# A nanobody against an archaeal RelE/ParE family toxin

The target is a RelE/ParE family toxin from an archaeal type II toxin-antitoxin system.

Target sequence: MYKVVFTAKARKQLVELPRPVAKRIVEKVEELAMDPFSQDIKKLAGMAFYRLRVGDYRIIFDMKNDELLVLIIKVGHRKEIYK

Starting nanobody (VHH), numbered sequentially along the chain: EVQLVESGGGLVQPGGSLRLSCAASGRTDSIDIMAWYRQAPGKGRELVAGILLGFSTKYADSVKGRFTISRDNAKNTLYLQMNSLRPEDTAVYYCVASRQLIITLGGLKESDFDYWGQGTLVTVSS

The predicted pose of the binder on its target:
């Protein structure tokens, strides 16, 4: 099982979302921590980062397998996450 | 620095209710996870309930449906509403908090909590 840490930016983005959305995202991140490869993830081209899809929202994260660590870098709506 | 002060413990009959409170003070803006642990006489500490960011909760199986954790972020106060109390709930209850580095409830260990209150005793006995 992975430990999950949010960056300060990702934490701020998460708490600014509507509470039902934030709750759903946290639940999916906890599932990601238990089994990352069973989740709707995609490795972003040319980068070490991954994307987890939760409805219309995206979670950008780095996965450090040697430390069993997931670092959440950005959280946001699919239309705004890459800006 | 974060300081945690519990209150609300006491003696109650089986089937009764208590509400525990924990006042948090200091630099609480960096505290994302708060929880209640308990330690029964002669036993190790166990997680009772945890809350992330004031809304995402997790409970020990032994207390699901009977206990409710909540947090008032404006007052920096953590609560544990305990209903349908049983003798096996007798323990010292600790309010605990973790810094931002560990912000999911799954995989939390006792060692992940940086701040511990003094504890409040709950005794459930006829």
């Amino acid at each position: 099982m992975y430990k999950v840490v949010f960056t300060a930016k990702a934490r701020k983005q998460l708490v600014e979302l509507p509470r039902p959305v934030a709750k759903r995202i946290v639940e999916k991140v906890e599932e990601l921590a238990m089994d990352p490869f069973s989740q709707d993830i995609k490795k972003l081209a040319g980068m070490a980062f991954y994307r987890l899809r939760v409805g219309d929202y995206r979670i950008i994260f780095d996965m450090k397998n040697d430390e069993l660590l997931v670092l959440i870098i950005k959280v946001g709506h699919r239309k705004e996450i890459y800006k | 620095e974060v300081q945690l002060v519990e209150s609300g413990g006491g003696l109650v009959q089986p089937g009764g209710s208590l509400r525990l409170s924990c006042a948090a003070s200091g630099r609480t803006d960096s505290i994302d996870i708060m929880a209640w642990y308990r330690q029964a006489p002669g036993k190790g500490r166990e997680l009772v309930a945890g809350i992330l960011l004031g809304f995402s909760t997790k409970y020990a199986d032994s207390v699901k449906g009977r206990f409710t954790i909540s947090r008032d972020n404006a007052k920096n106060t953590l609560y544990l509403q305990m209903n349908s109390l049983r003798p096996e709930d007798t323990a010292v209850y600790y309010c605990v908090a973790s810094r931002q580095l560990i912000i999911t409830l799954g995989g939390l260990k006792e060692s992940d909590f940086d701040y511990w209150g003094q504890g409040t005793l709950v005794t459930v006995s006829s």

All structures here are computed rather than measured, as is every judgment that a mutation raises, lowers or preserves binding.

## CDR2, CDR3 and the target's helical surface

Under S56I, the predicted affinity of the nanobody moves upward. In CDR2, serine only grazes target V26 and E30, whereas isoleucine rests against target K23 and V26. Nearby, binder L53 gains target L14, and binder F55 loses target K23. A branched hydrocarbon probably suits the surface offered by a valine and the aliphatic stem of a lysine. This variant becomes the template, the best design so far, on which further mutations are made and judged.

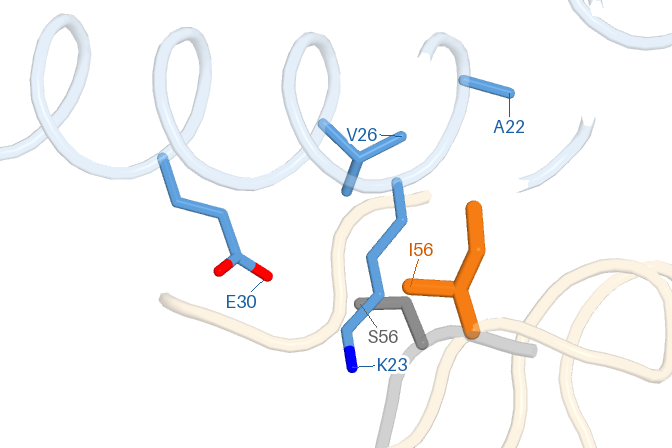
S56I beside target A22, K23, V26 and E30, with the old side chain in gray, the new one in orange and target residues in blue. In every panel, a dashed line is a polar contact in that particular model; a bond that most other predictions lack is treated as absent in the text.

After L53E/I103L/L105K, the binder is predicted to hold the target far more loosely than the template does. In the template, L53 of CDR2 covers target L14 and V15, while the CDR3 backbone hydrogen-bonds to target V4 at I103 and to target E30 at L105. The variant cannot be placed reliably. A carboxylate against the nonpolar patch is a plausible cause, but the three effects cannot be separated.

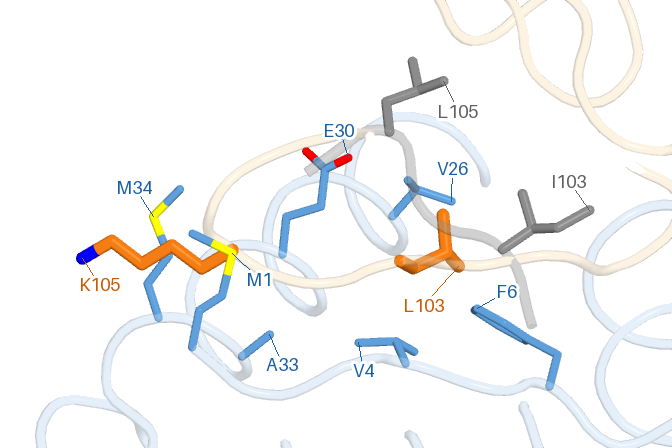
I103L and L105K, overlaid on the template's pose, near target V4, F6, V26 and E30.

Relative to the template, I56D weakens the modelled association. No dependable binding geometry replaces the one in which isoleucine meets target K23 and V26. Although aspartate might in principle attract the lysine, the result suggests that nonpolar contact matters more here.

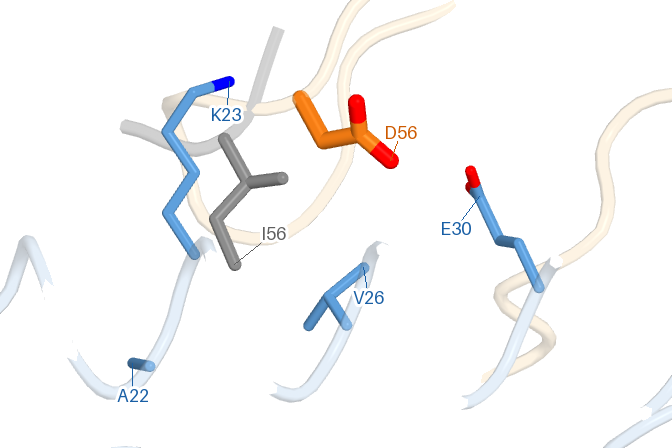
I56D with target A22, K23, V26 and E30.

Under F55S, computed affinity falls. The template's CDR2 phenylalanine lies against target R19 and A22, and with serine the binder's position becomes uncertain. A small hydroxyl side chain presumably cannot replace the broad face of the ring.

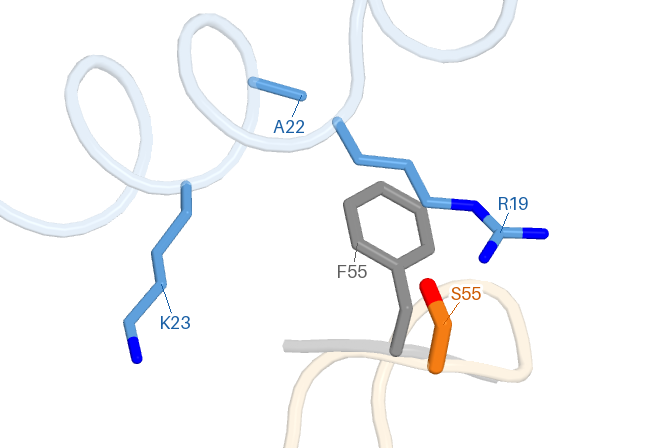
F55S with target R19, A22 and K23.

After I56W, the binder is expected to grip less tightly than the template. Tryptophan keeps the contacts with target K23 and V26 and also reaches E27, so the contacts alone do not explain the loss. The bulky indole may simply fit less comfortably than isoleucine.

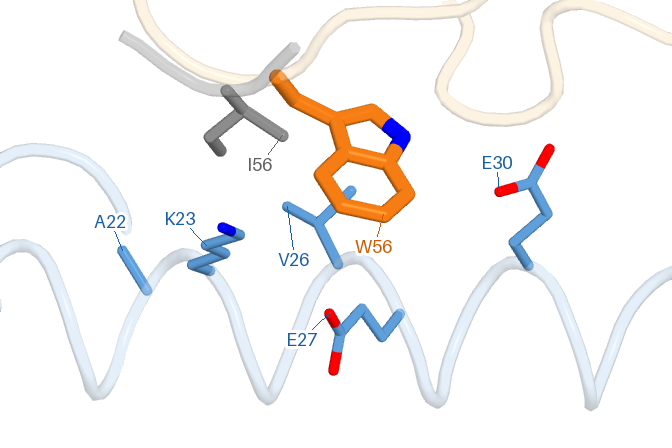
I56W among target K23, V26, E27 and E30.

Compared with the template, F55R/T104A/G106E greatly weakens the predicted association. Beforehand, binder F55 touches target R19 and A22, binder T104 leans on target E30, and binder G106 skirts target M1 and E30. The variant has no trustworthy placement. Arginine near target R19 and glutamate near target E30 could both be repelled, though neither is tested alone.

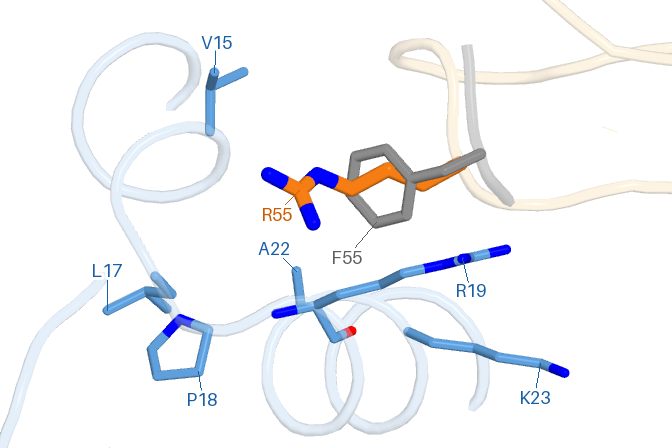
F55R near target V15, R19, A22 and K23.

## CDR1 and target R11

Under D32N/I56L/I102L, modelled affinity moves downward. In the template, D32 of CDR1 forms a salt bridge with target R11, I56 covers target K23 and V26, and I102 of CDR3 meets target K3. Each substitution is chemically modest, yet together they leave the complex poorly defined, and the loss cannot be assigned to any one.

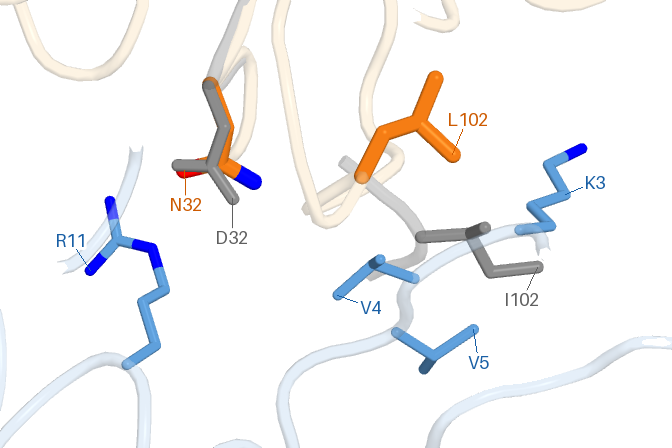
D32N and I102L, superimposed on the template's pose, with target K3, V4, V5 and R11.

After D32L, the predicted hold is looser than the template's. Leucine still lies against target R11 but cannot form the salt bridge. Farther off, binder I103 loses its backbone hydrogen bond to target V4 and gains contact with target E30. Nonpolar contact alone seems a poor way to engage this arginine.

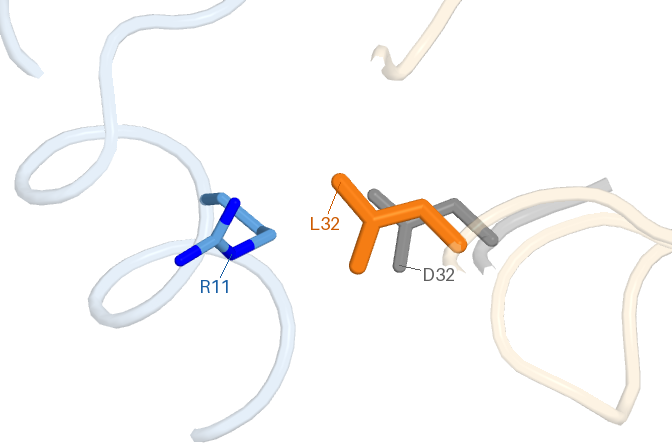
D32L beside target R11.

Relative to the template, D32S greatly strengthens the computed association. Serine stays against target R11 and replaces the salt bridge with a hydrogen bond, while the backbone of binder I31 gains its own bond to that arginine. In CDR3, contact with target E30 passes from T104 to I103. A small polar side chain may let the loop fit around the arginine well enough to outweigh the lost charge pair. The template now carries D32S/S56I.

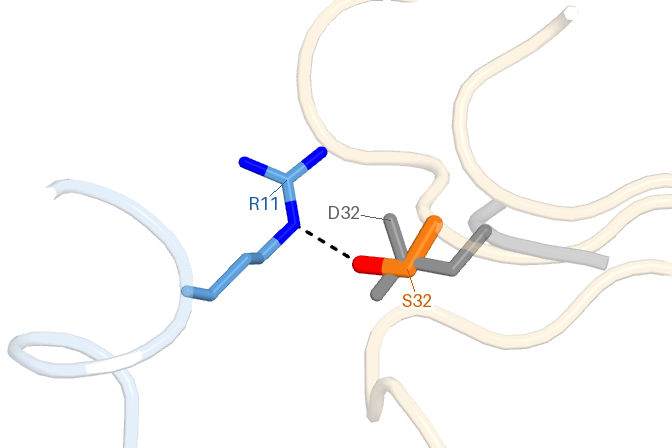
D32S beside target R11.

## Side chains around target R11, R19 and E30

Under L105F, predicted affinity stays about where it is. Neither side chain at this CDR3 position keeps a lasting contact with the target, which probably explains the indifference, although binder T104 picks up contact with target V4. The template keeps leucine.

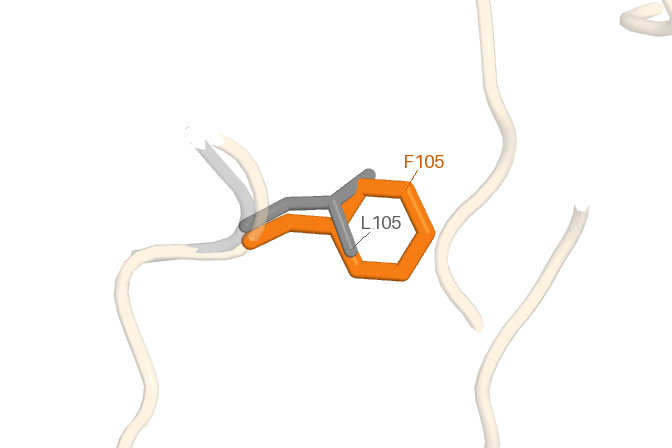
L105F, with no target residue close enough to be drawn.

After F55S, now made on the template containing S32, the binder is predicted to hold on far more loosely. Serine touches target R19, as phenylalanine does, so the partner is unchanged. The likely difference is the extent of contact, since an aromatic ring can cover much more of an arginine.

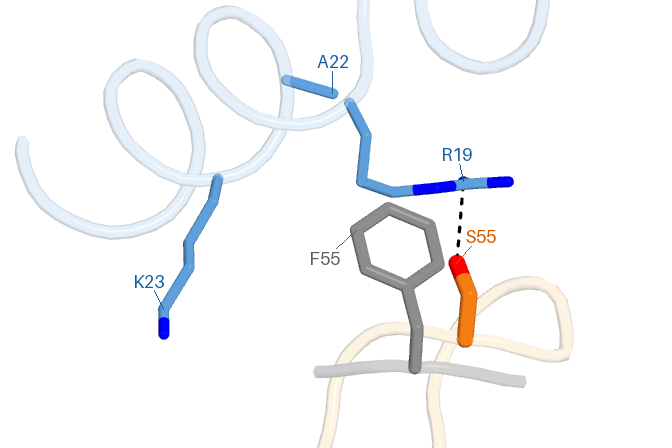
F55S near target R19, A22 and K23.

Against the template, S32G sharply weakens the modelled association. Glycine loses serine's hydrogen bond and scarcely reaches target R11. The backbones of binder D29 and S30 gain hydrogen bonds to that arginine, apparently without compensating. Small size therefore seems insufficient: the hydroxyl probably matters, and glycine may also make the loop too flexible.

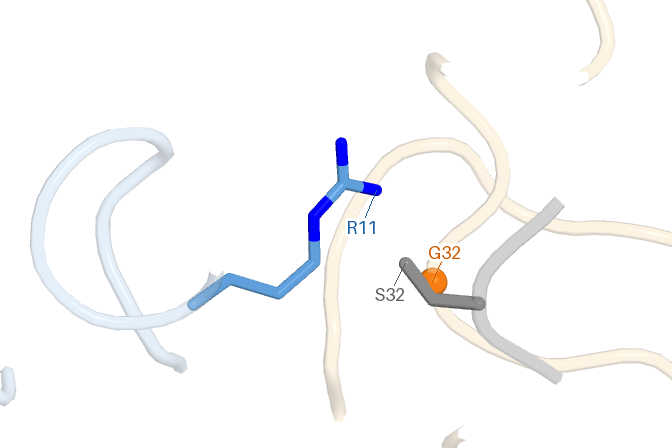
S32G next to target R11.

Under F55L, computed affinity drops steeply. Leucine touches target R19 and adds A22, and the backbone of binder G54 gains a hydrogen bond to target R19, while binder S32 loses its close packing with target R11. These shifts do not readily account for so large a loss. The position may need a flat aromatic face, which hydrophobicity alone does not supply.

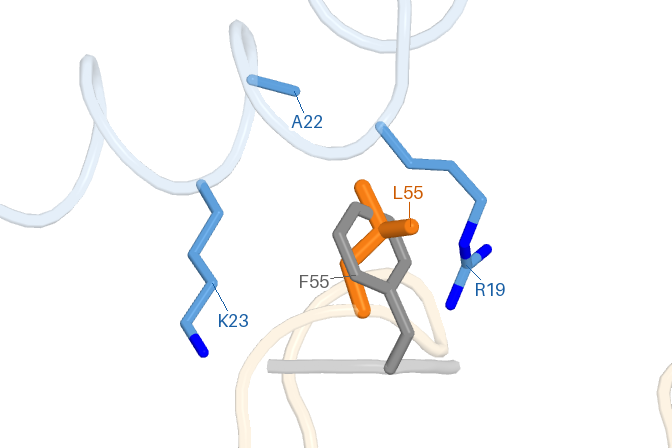
F55L with target R19, A22 and K23.

After F55S/L101F/I102L, the expected grip is much looser than the template's. In the template's CDR3, L101 lies on target F6 and pairs with its backbone, and I102 rests on target K3 and V5. No reliable complex emerges for the variant. Removing the ring from target R19 is already very costly alone, so little can be inferred about the two CDR3 mutations.

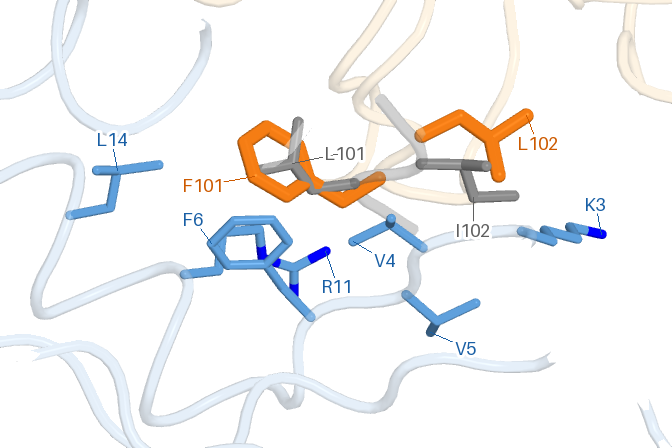
L101F and I102L near target K3, V5, F6 and R11.

Relative to the template, K58N weakens the predicted association. The CDR2 lysine lies against target E30 and forms a salt bridge with it, whereas the shorter, neutral asparagine has no persistent partner. Binder F55 gains contact with target A22, but this seems too little to repay the lost charge pair.

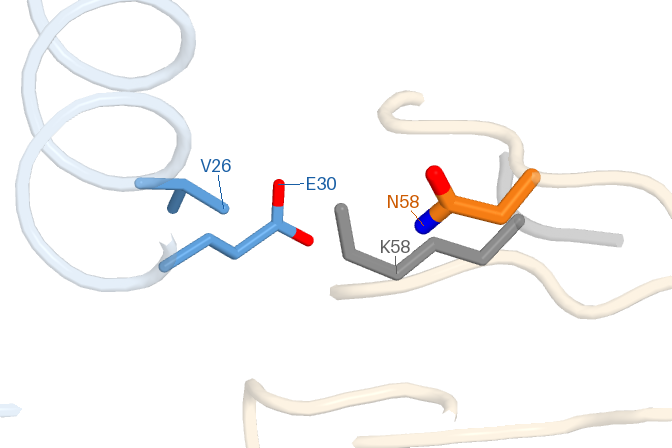
K58N with target V26 and E30.

## The target strand and the neighboring helical contacts

Under I103T/L105F/G107A, modelled affinity rises. T103 keeps the backbone hydrogen bond to target V4 and the contacts with target F6 and V26, but gives up isoleucine's packing against target V4, V29 and E30. A107 settles against target K3, which glycine hardly reaches, and F105 has no stable partner. Elsewhere, binder S32 loses its packing with target R11 but keeps the hydrogen bond.

Because L105F alone is about neutral, the gain more likely involves position 103, position 107 or the combination, though no variant isolates it. All three mutations enter the template.

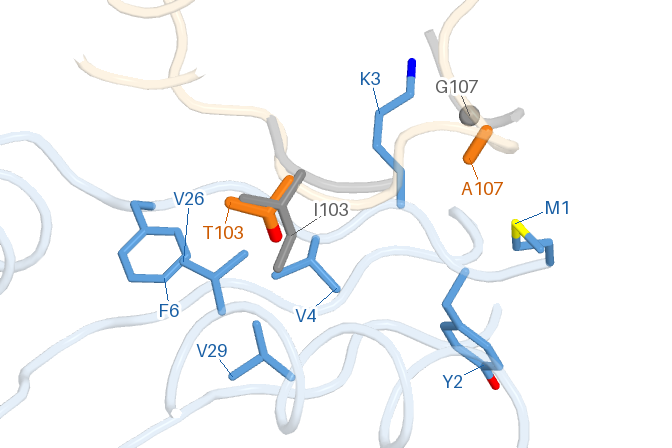
I103T and G107A among target K3, V4, F6, V26 and V29.

After T103P/T104S/A107D, the binder is predicted to hold on far more loosely than the template. Binder T103 and T104 both hydrogen-bond to the backbone of target V4 in the template, and A107 touches target K3. The variant finds no convincing orientation. Proline lacks an amide hydrogen and restricts the backbone, so it may disrupt pairing with the target strand, but the other mutations could contribute.

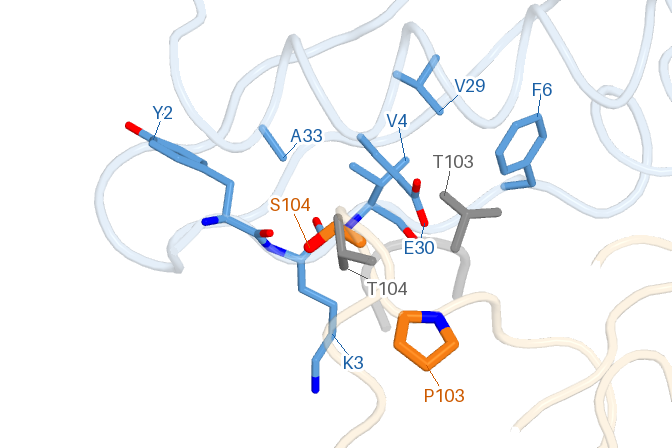
T103P and T104S, overlaid on the template's pose, with target K3, V4, F6 and V29.

Compared with the template, F55G greatly weakens the computed association. The side chain that rests on target R19 is removed altogether, and the binding geometry becomes indeterminate. This agrees with the serine and leucine variants in suggesting that the ring itself is needed.

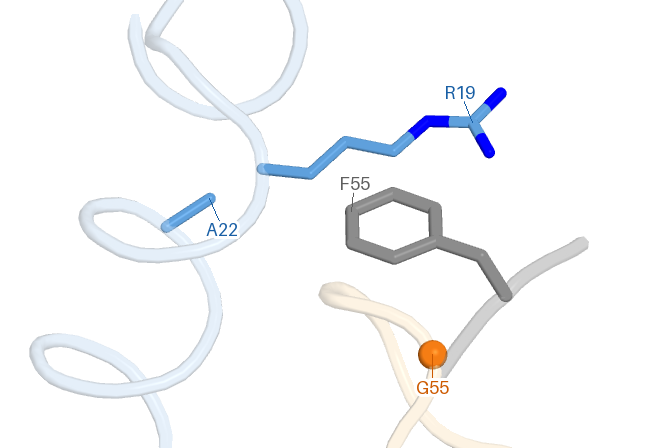
F55G with target R19 and A22.

Under S32E, predicted affinity declines. Glutamate lies against target R11 and forms a salt bridge in place of serine's hydrogen bond. As with aspartate, complementary charge does less well than the hydroxyl, perhaps because a carboxylate is bulkier and costlier to strip of water. The template keeps serine.

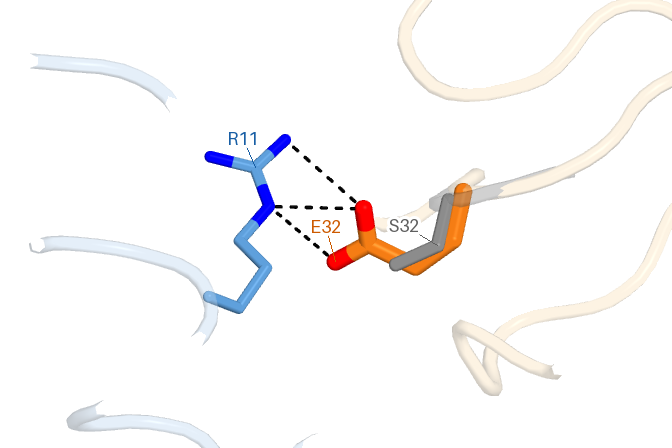
S32E beside target R11.

## The interface as a whole

The best design overall carries D32S/S56I/I103T/L105F/G107A. It is predicted to bind far better than the starting nanobody, and its interface is modelled with confidence.

Final sequence: EVQLVESGGGLVQPGGSLRLSCAASGRTDSISIMAWYRQAPGKGRELVAGILLGFITKYADSVKGRFTISRDNAKNTLYLQMNSLRPEDTAVYYCVASRQLITTFGALKESDFDYWGQGTLVTVSS

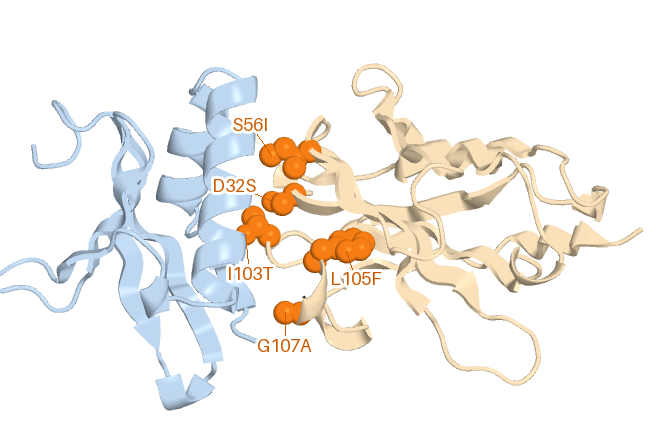
The whole final complex, with the target in pale blue, the binder in pale orange and the side chains that differ from the start as orange spheres.

On the target's helices, the predictions favor a distinct side chain for each patch. Target R11 is best met by a small hydrogen-bonding serine at binder position 32, and target R19 by the aromatic F55. Target K23 and V26 favor the medium-sized, nonpolar I56, and target E30 the long, positive K58. Binder L53 covers target R11, L14 and V15, although its contribution is never tested alone.

Along the target's strand, the favored design pairs the CDR3 backbone at L101 and T103 with target F6 and V4, supported by a hydrogen bond from binder T104. Binder I102 and A107 rest against target K3, and binder D112 forms a salt bridge with it. Binder position 105 accepts either leucine or phenylalanine.

The predictions disfavor replacing the binder's ring at 55, placing glycine, leucine or an acid at 32, placing serine, aspartate or tryptophan at 56, and removing the charge at 58. With less certainty, since the evidence comes from combined mutations, they also argue against an acid at 53 and proline in the strand-pairing stretch of CDR3.